Biochemist: The target is a glutaredoxin family protein from a Chloroflexota bacterium: MRVLLYSKADCHLCDAFHFELLDLQSELGFAYEKRHLQENDALFAQFDGYFPVVDIETDEHIRLTSPTSQRQLRARIRQSAVLSAPAQTL

The starting binder is a nanobody, numbered sequentially along its chain: QVQLQESGGGLVQAGGSLRLSCAASERTSNLRTVGWFRQAPGREREFLAQIYGYDGSAYYAESVKDRTTISRDNAKNTVYLEMNNLNADDTGIYFCAALATSPSGPPGDDLYWGQGTQVTVSS

Backbone model:
């Protein structure tokens, strides 16, 4: 399982999501990357108005965009981690 | 390495208020954001509020936004949480957390937690 956060400058909810994902990573052990997008990045124009954007990569690719609450983020991450856990009842 | 110490927990009557303190062992200039979380037994840790070190702006969880205030005193390296109109659902362990501004290290090295302080709301 891999989680990717797309953030931008002056985005307090992006920083809150980073906080939540670091806490969840310390518990669940998934691969995590935060990408800070500059205004000249092609993805910035695509995600403008939708920050923060979170990709959850398992067998299924899930993309969370605004509006997504921190509670919804935690629930989706936990659910995805259970489904992707090795040697677990799948 | 940042150490965080919560204080101000204890027993509070329903309808009352809490005021918690989080003292940091290092300069708040090394802390990008400081937040408060809480956890009831057997439940997930819940985000409450955060305050940014640079401009002092605050962000609140929607569930508590109308009765919660986060603030700081940079001279004391301390962040405060005030919450009014408490009820039994506010019972739990309240944690302070901080994200450092360090530009290096692997993911997860920038996050620090306090030990937690118990808040119990009686009716």
């Amino acid at each position: 399982m891999r989680v990717l956060l797309y953030s931008k400058a002056d985005c307090h909810l992006c920083d809150a999501f980073h906080f939540e994902l670091l806490d969840l990573q310390s518990e669940l052990g998934f691969a995590y990357e935060k990408r800070h997008l500059q205004e000249n990045d092609a993805l910035f124009a695509q995600f403008d108005g939708y920050f923060p954007v979170v990709d959850i990569e398992t067998d299924e690719h899930i993309r969370l965009t605004s509006p997504t609450s921190q509670r919804q983020l935690r629930a989706r991450i936990r659910q995805s981690a259970v489904l992707s856990a090795p040697a677990q009842t799948l | 390495q940042v150490q965080l110490q919560e204080s101000g927990g204890g027993l509070v009557q329903a309808g009352g208020s809490l005021r918690l303190s989080c003292a940091a062992s290092e300069r708040t200039s090394n802390l990008r954001t400081v937040g408060w979380f809480r956890q009831a037994p057997g439940r997930e840790r819940e985000f409450l509020a955060q305050i940014y070190g640079y401009d002092g702006s605050a962000y609140y969880a929607e569930s508590v936004k109308d009765r919660t205030t986060i603030s700081r005193d940079n001279a004391k390296n301390t962040v405060y949480l005030e919450m009014n109109n408490l009820n039994a659902d506010d019972t739990g362990i309240y944690f302070c957390a901080a994200l450092a501004t360090s530009p290096s290290g692997p993911p997860g090295d920038d996050l620090y937690w306090g030990q937690g302080t118990q808040v119990t709301v009686s009716s």

Structural biologist: All the structures here are models, and every effect on binding is predicted from them rather than measured.

Biochemist: What happens with R32H/P107T in the binder?

Structural biologist: R32, in CDR1, forms a salt bridge with target D15 but sits near the like charge of target K34. P107, in CDR3, only grazes target L22 and Y32. Computed binding goes up, and this mutant becomes the running best. H32 packs against D15, and T107 against L22 and Y32. Less repulsion or closer packing could explain the gain, but neither mutation can be credited alone.

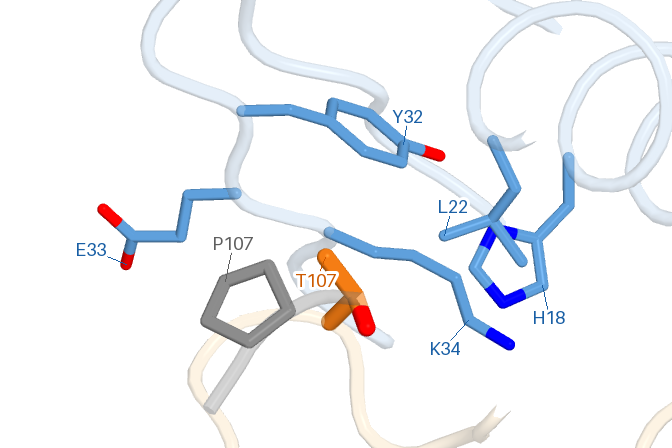
Binder mutation P107T near target L22 and Y32, with the old binder laid onto the new pose, the old side chain gray, the new one orange and target residues blue. In every panel, a dashed line is a polar contact in that particular model; some don't hold up in repeat predictions, and the text doesn't count them.

Biochemist: What about L111R, in CDR3?

Structural biologist: L111 rests against target F19, L22 and D23. With arginine there, computed binding drops steeply, and no reliable pose emerges. Although D23 offers an opposite charge, the rest of this patch is hydrophobic and probably accommodates a charged group poorly.

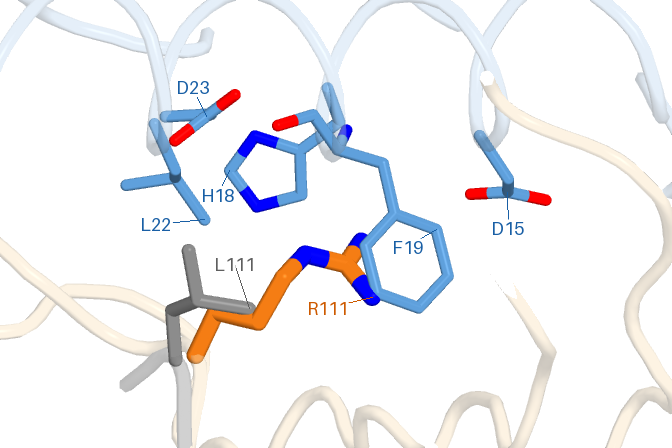
L111R laid onto the earlier design's pose, near target F19, L22 and D23.

Biochemist: And Q50L, in CDR2?

Structural biologist: Q50 hydrogen-bonds to the backbone of target H12 and touches A16 and F19. The mutation raises computed binding, so it joins the running best. L50 packs against target D15, A16 and F19, while binder Y52 gains a hydrogen bond to H12. A nonpolar side chain seems to suit A16 and F19 well enough to outweigh the lost backbone bond.

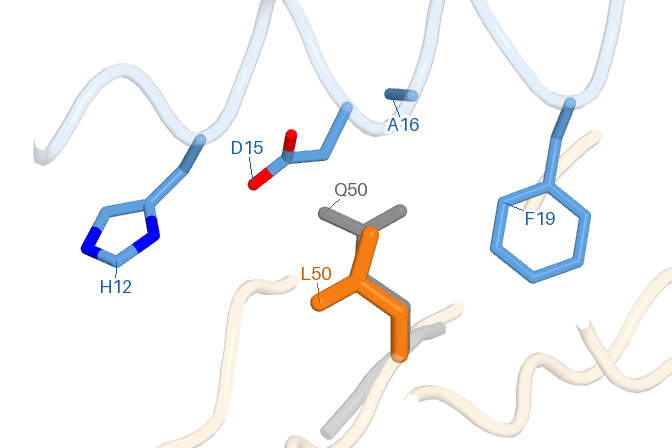
Q50L beside target H12, D15, A16 and F19.

Biochemist: How does Y59R/L99Q fare?

Structural biologist: Y59, in CDR2, lies against target H12 and A16, and L99, in CDR3, against target F19. Computed binding goes far down, and the complex cannot be modelled with confidence. Both mutations put strongly polar groups where there was packing, so either or both could be responsible.

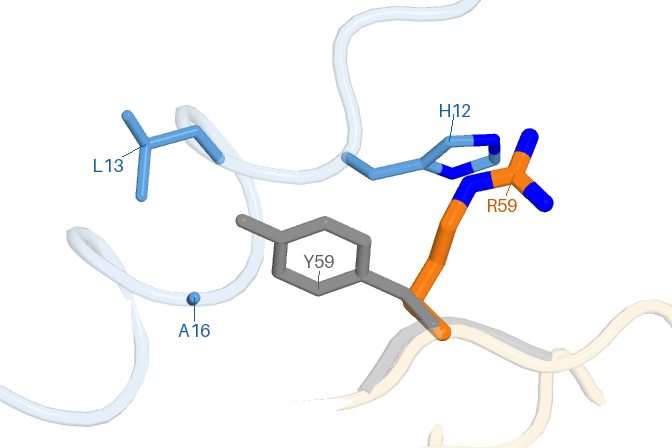
Y59R laid onto the earlier design's pose, near target H12, L13 and A16.

Biochemist: What does A97V/L99P do in CDR3?

Structural biologist: Both original residues contact target F19. The pair brings a large fall in computed binding. V97 and P99 still reach F19, and binder F37 picks up target D23, but binder Y52 and D109 lose their hydrogen bonds to target H12 and H18, and T107 leaves target Y32. Proline's rigidity or valine's extra bulk may distort the loop.

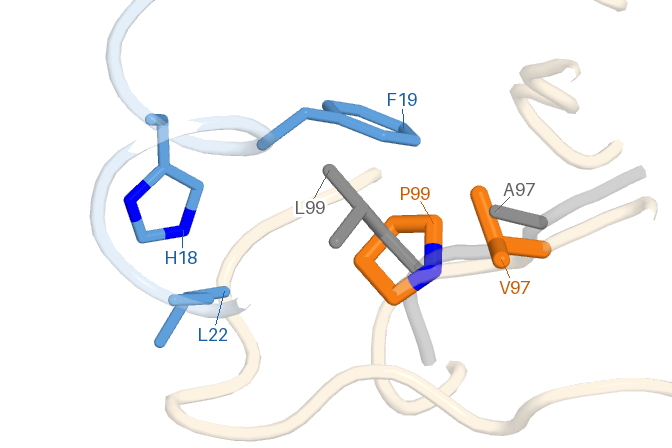
A97V/L99P with target H18, F19 and L22.

Biochemist: What comes of T33W, in CDR1?

Structural biologist: T33 also sits against target F19. Computed binding is much lower with tryptophan, and there is no dependable pose to inspect. My inference is that its broad, rigid rings cannot fit the space beside F19.

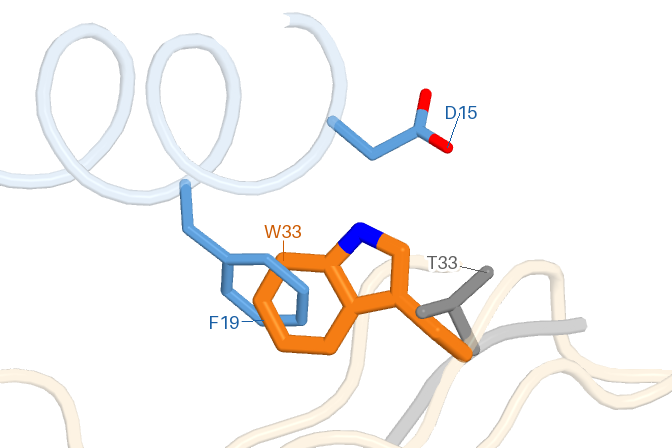
T33W laid onto the earlier design's pose, beside target D15 and F19.

Biochemist: And the combination L99Y/L111K?

Structural biologist: Both leucines touch target F19, with L111 also covering L22 and D23. Computed binding falls sharply, leaving no trustworthy pose. Lysine may carry the same penalty as arginine at 111, and tyrosine may crowd F19, but this mutant cannot separate the two effects.

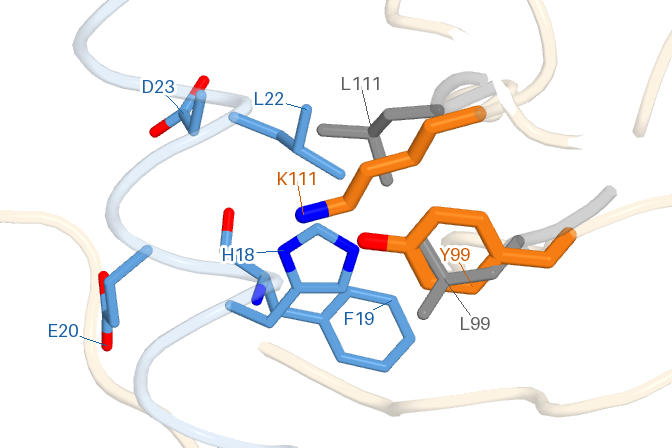
L99Y/L111K laid onto the earlier design's pose, around target F19, L22 and D23.

Biochemist: What does L99H do by itself?

Structural biologist: It replaces that leucine against target F19 with a polar ring. Down goes computed binding, by a wide margin. H99 still meets F19, but the pose shifts, binder Y52 loses its hydrogen bond to target H12, and L111 comes away from target D23. Leucine's shape and nonpolar surface appear to help seat the whole binder.

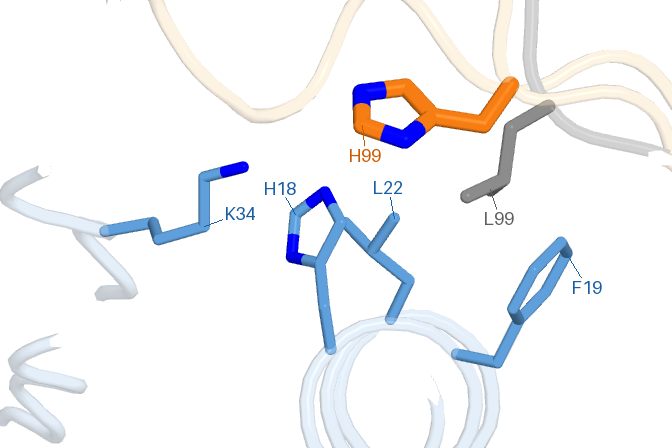
L99H with target H18, F19, L22 and K34.

Biochemist: How about T107I, in CDR3?

Structural biologist: In the running best, T107 leans on target Y32. Isoleucine lowers computed binding. It packs against target H18 and K34 instead, which suggests that the larger, greasier side chain settles in a less suitable, more polar spot.

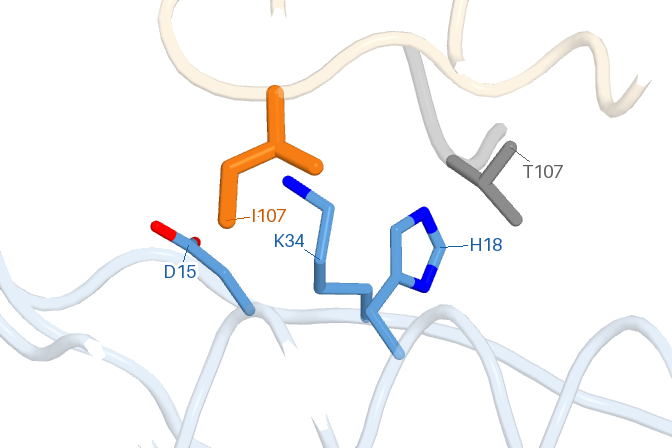
T107I near target D15, H18 and K34, with the old binder laid onto the new pose.

Biochemist: And its neighbor, with P106K?

Structural biologist: P106 only brushes the target strand at Y32, E33 and K34. Computed binding goes down. K106 just skims Y32 and makes no salt bridge with E33. Such faint contacts explain little, though proline may help hold the loop's shape.

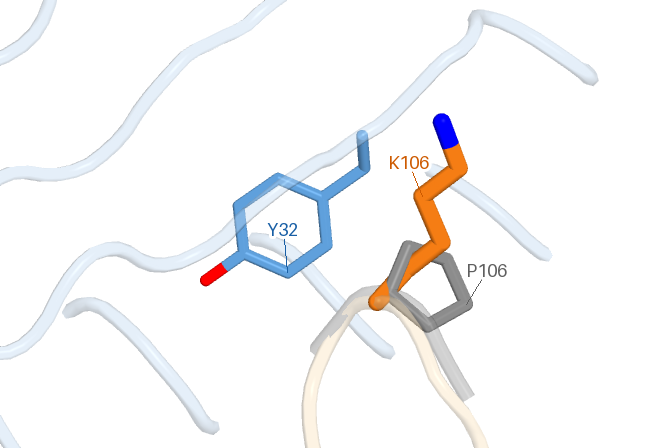
P106K beside target Y32.

Biochemist: What is the effect of L111V?

Structural biologist: Here L111 spans target F19, L22 and D23. The result is a decline in computed binding. V111 keeps F19 and L22 but no longer reaches D23. Binder P106 gains packing on target E33 and a backbone hydrogen bond with K34, which apparently does not make up for the shorter side chain.

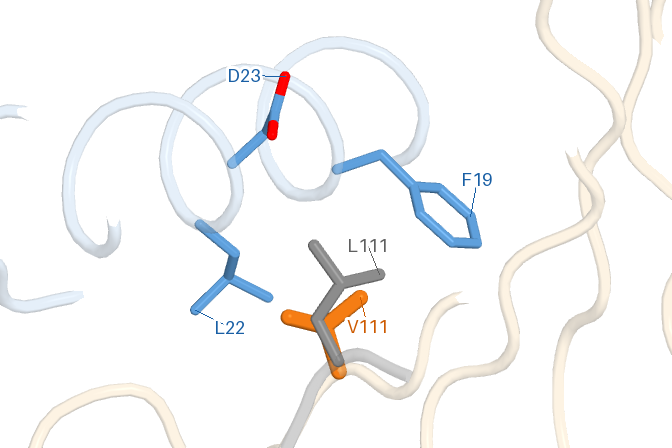
L111V with target F19, L22 and D23.

Biochemist: What happens with T33M?

Structural biologist: The threonine's contact is with target F19. Computed binding goes up greatly, and this mutant is the new running best. M33 packs against both D15 and F19. Elsewhere, binder L99 reaches target L22, P106 meets target E33, and R45 gains a backbone hydrogen bond to target R74. Methionine is long but flexible, so it probably fills space that tryptophan cannot adapt to.

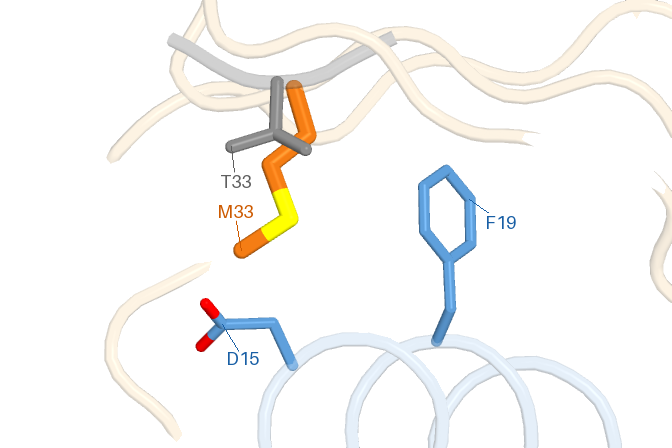
T33M beside target D15 and F19.

Biochemist: How does Y59S/D109S compare?

Structural biologist: Y59 now covers target H12, L13 and A16, while D109, in CDR3, hydrogen-bonds to target H18. The two serines send computed binding far down, with no credible pose. Serine is probably too short to stand in at one or both sites, but the blame cannot be divided.

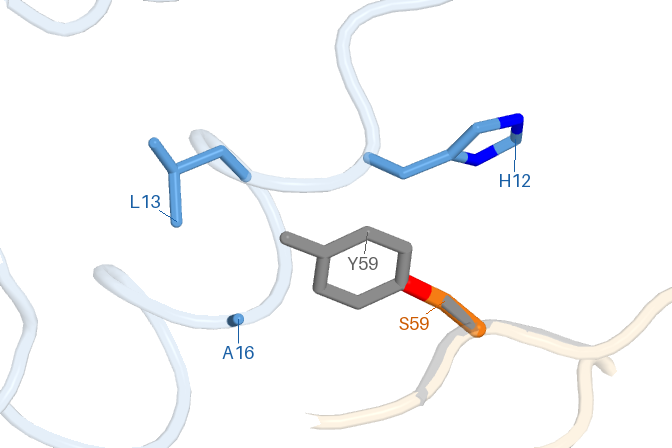
Y59S laid onto the earlier design's pose, near target H12, L13 and A16.

Biochemist: What about G35I, in CDR1?

Structural biologist: G35 makes only glancing contact with target F19. Computed binding takes a heavy loss. I35 and binder W113 now pack against F19, but M33 loses its contact there. In the framework, E44 stops packing on target R78, and R45 gains a salt bridge with target E20 while nearing the like charge of R74. The added bulk seems to displace better packing.

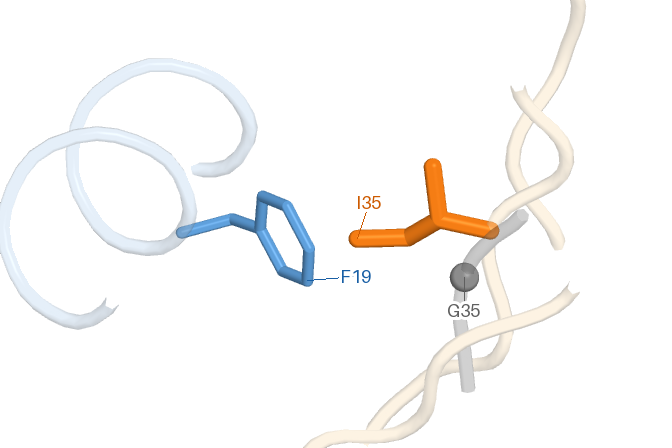
G35I beside target F19.

Biochemist: And Y59N alone?

Structural biologist: The tyrosine lies across target H12, L13 and A16. With asparagine, computed binding goes down. N59 touches H12 and hydrogen-bonds to its backbone, but gives up L13 and A16, and binder R45 loses its bond to target R74. The ring's broad coverage looks more valuable than the new hydrogen bond.

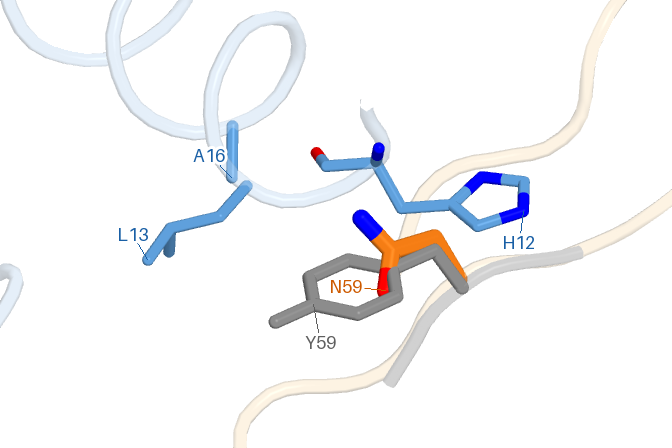
Y59N with target H12, L13 and A16.

Biochemist: What does L111P give?

Structural biologist: L111 still contacts target F19, L22 and D23. Proline cuts computed binding severely, and keeps only the L22 contact. Together with valine, this suggests that the position needs leucine's reach, though proline may also strain the backbone.

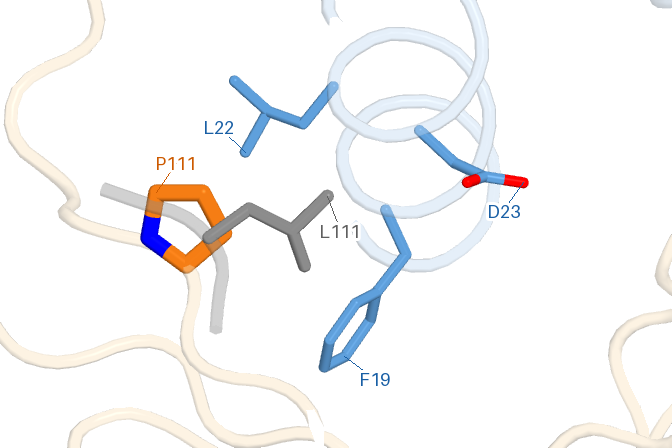
L111P with target F19, L22 and D23.

Biochemist: And V34I, in CDR1?

Structural biologist: V34 hardly touches target F19. Computed binding stays about level, so the running best is unchanged. I34 is just as remote from F19, and its extra carbon presumably adds little to the interface. Binder R43 moves away from the like charge of target R71, without evident benefit.

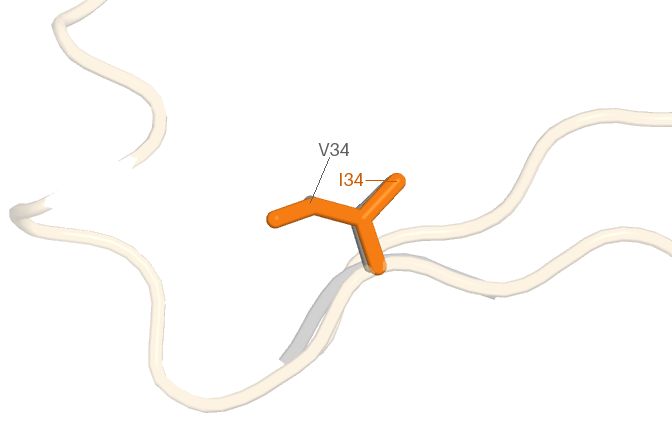
V34I in the binder, with no target residue close enough to be drawn.

Biochemist: Which design is best overall?

Structural biologist: The one carrying R32H/T33M/Q50L/P107T, with a confidently modelled interface and computed binding far above the start: QVQLQESGGGLVQAGGSLRLSCAASERTSNLHMVGWFRQAPGREREFLALIYGYDGSAYYAESVKDRTTISRDNAKNTVYLEMNNLNADDTGIYFCAALATSPSGPTGDDLYWGQGTQVTVSS

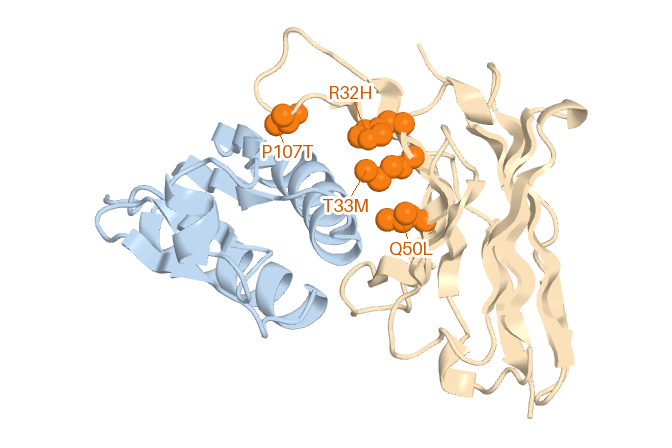
The whole final complex, with the target pale blue, the binder pale orange and the side chains that differ from the start as orange spheres.

Biochemist: So what does this target want from a binder?

Structural biologist: The predictions favor a snug nonpolar surround for target F19, on its helix, supplied by binder M33, F37, L50, A97, L99 and L111. They prefer flexible methionine at 33, leucine at 50, 99 and 111, and glycine over a bulky residue at 35.

Around that core, binder Y59 covers target H12, L13 and A16, and Y52 hydrogen-bonds to H12 and D15. Against the target strand, proline is favored over lysine at binder 106, and threonine over isoleucine at 107. Binder D109 hydrogen-bonds to target H18, and framework E44, R45 and E46 form salt bridges with target R74 and R78, D23, and R71 respectively, although no mutant isolates their value.

The predictions argue against a large rigid ring at 33, a polar ring at 99, a positive charge or shorter side chain at 111, and trading the tyrosine at 59 for a small polar group. A new contact does not appear to pay if it unseats the packing already there.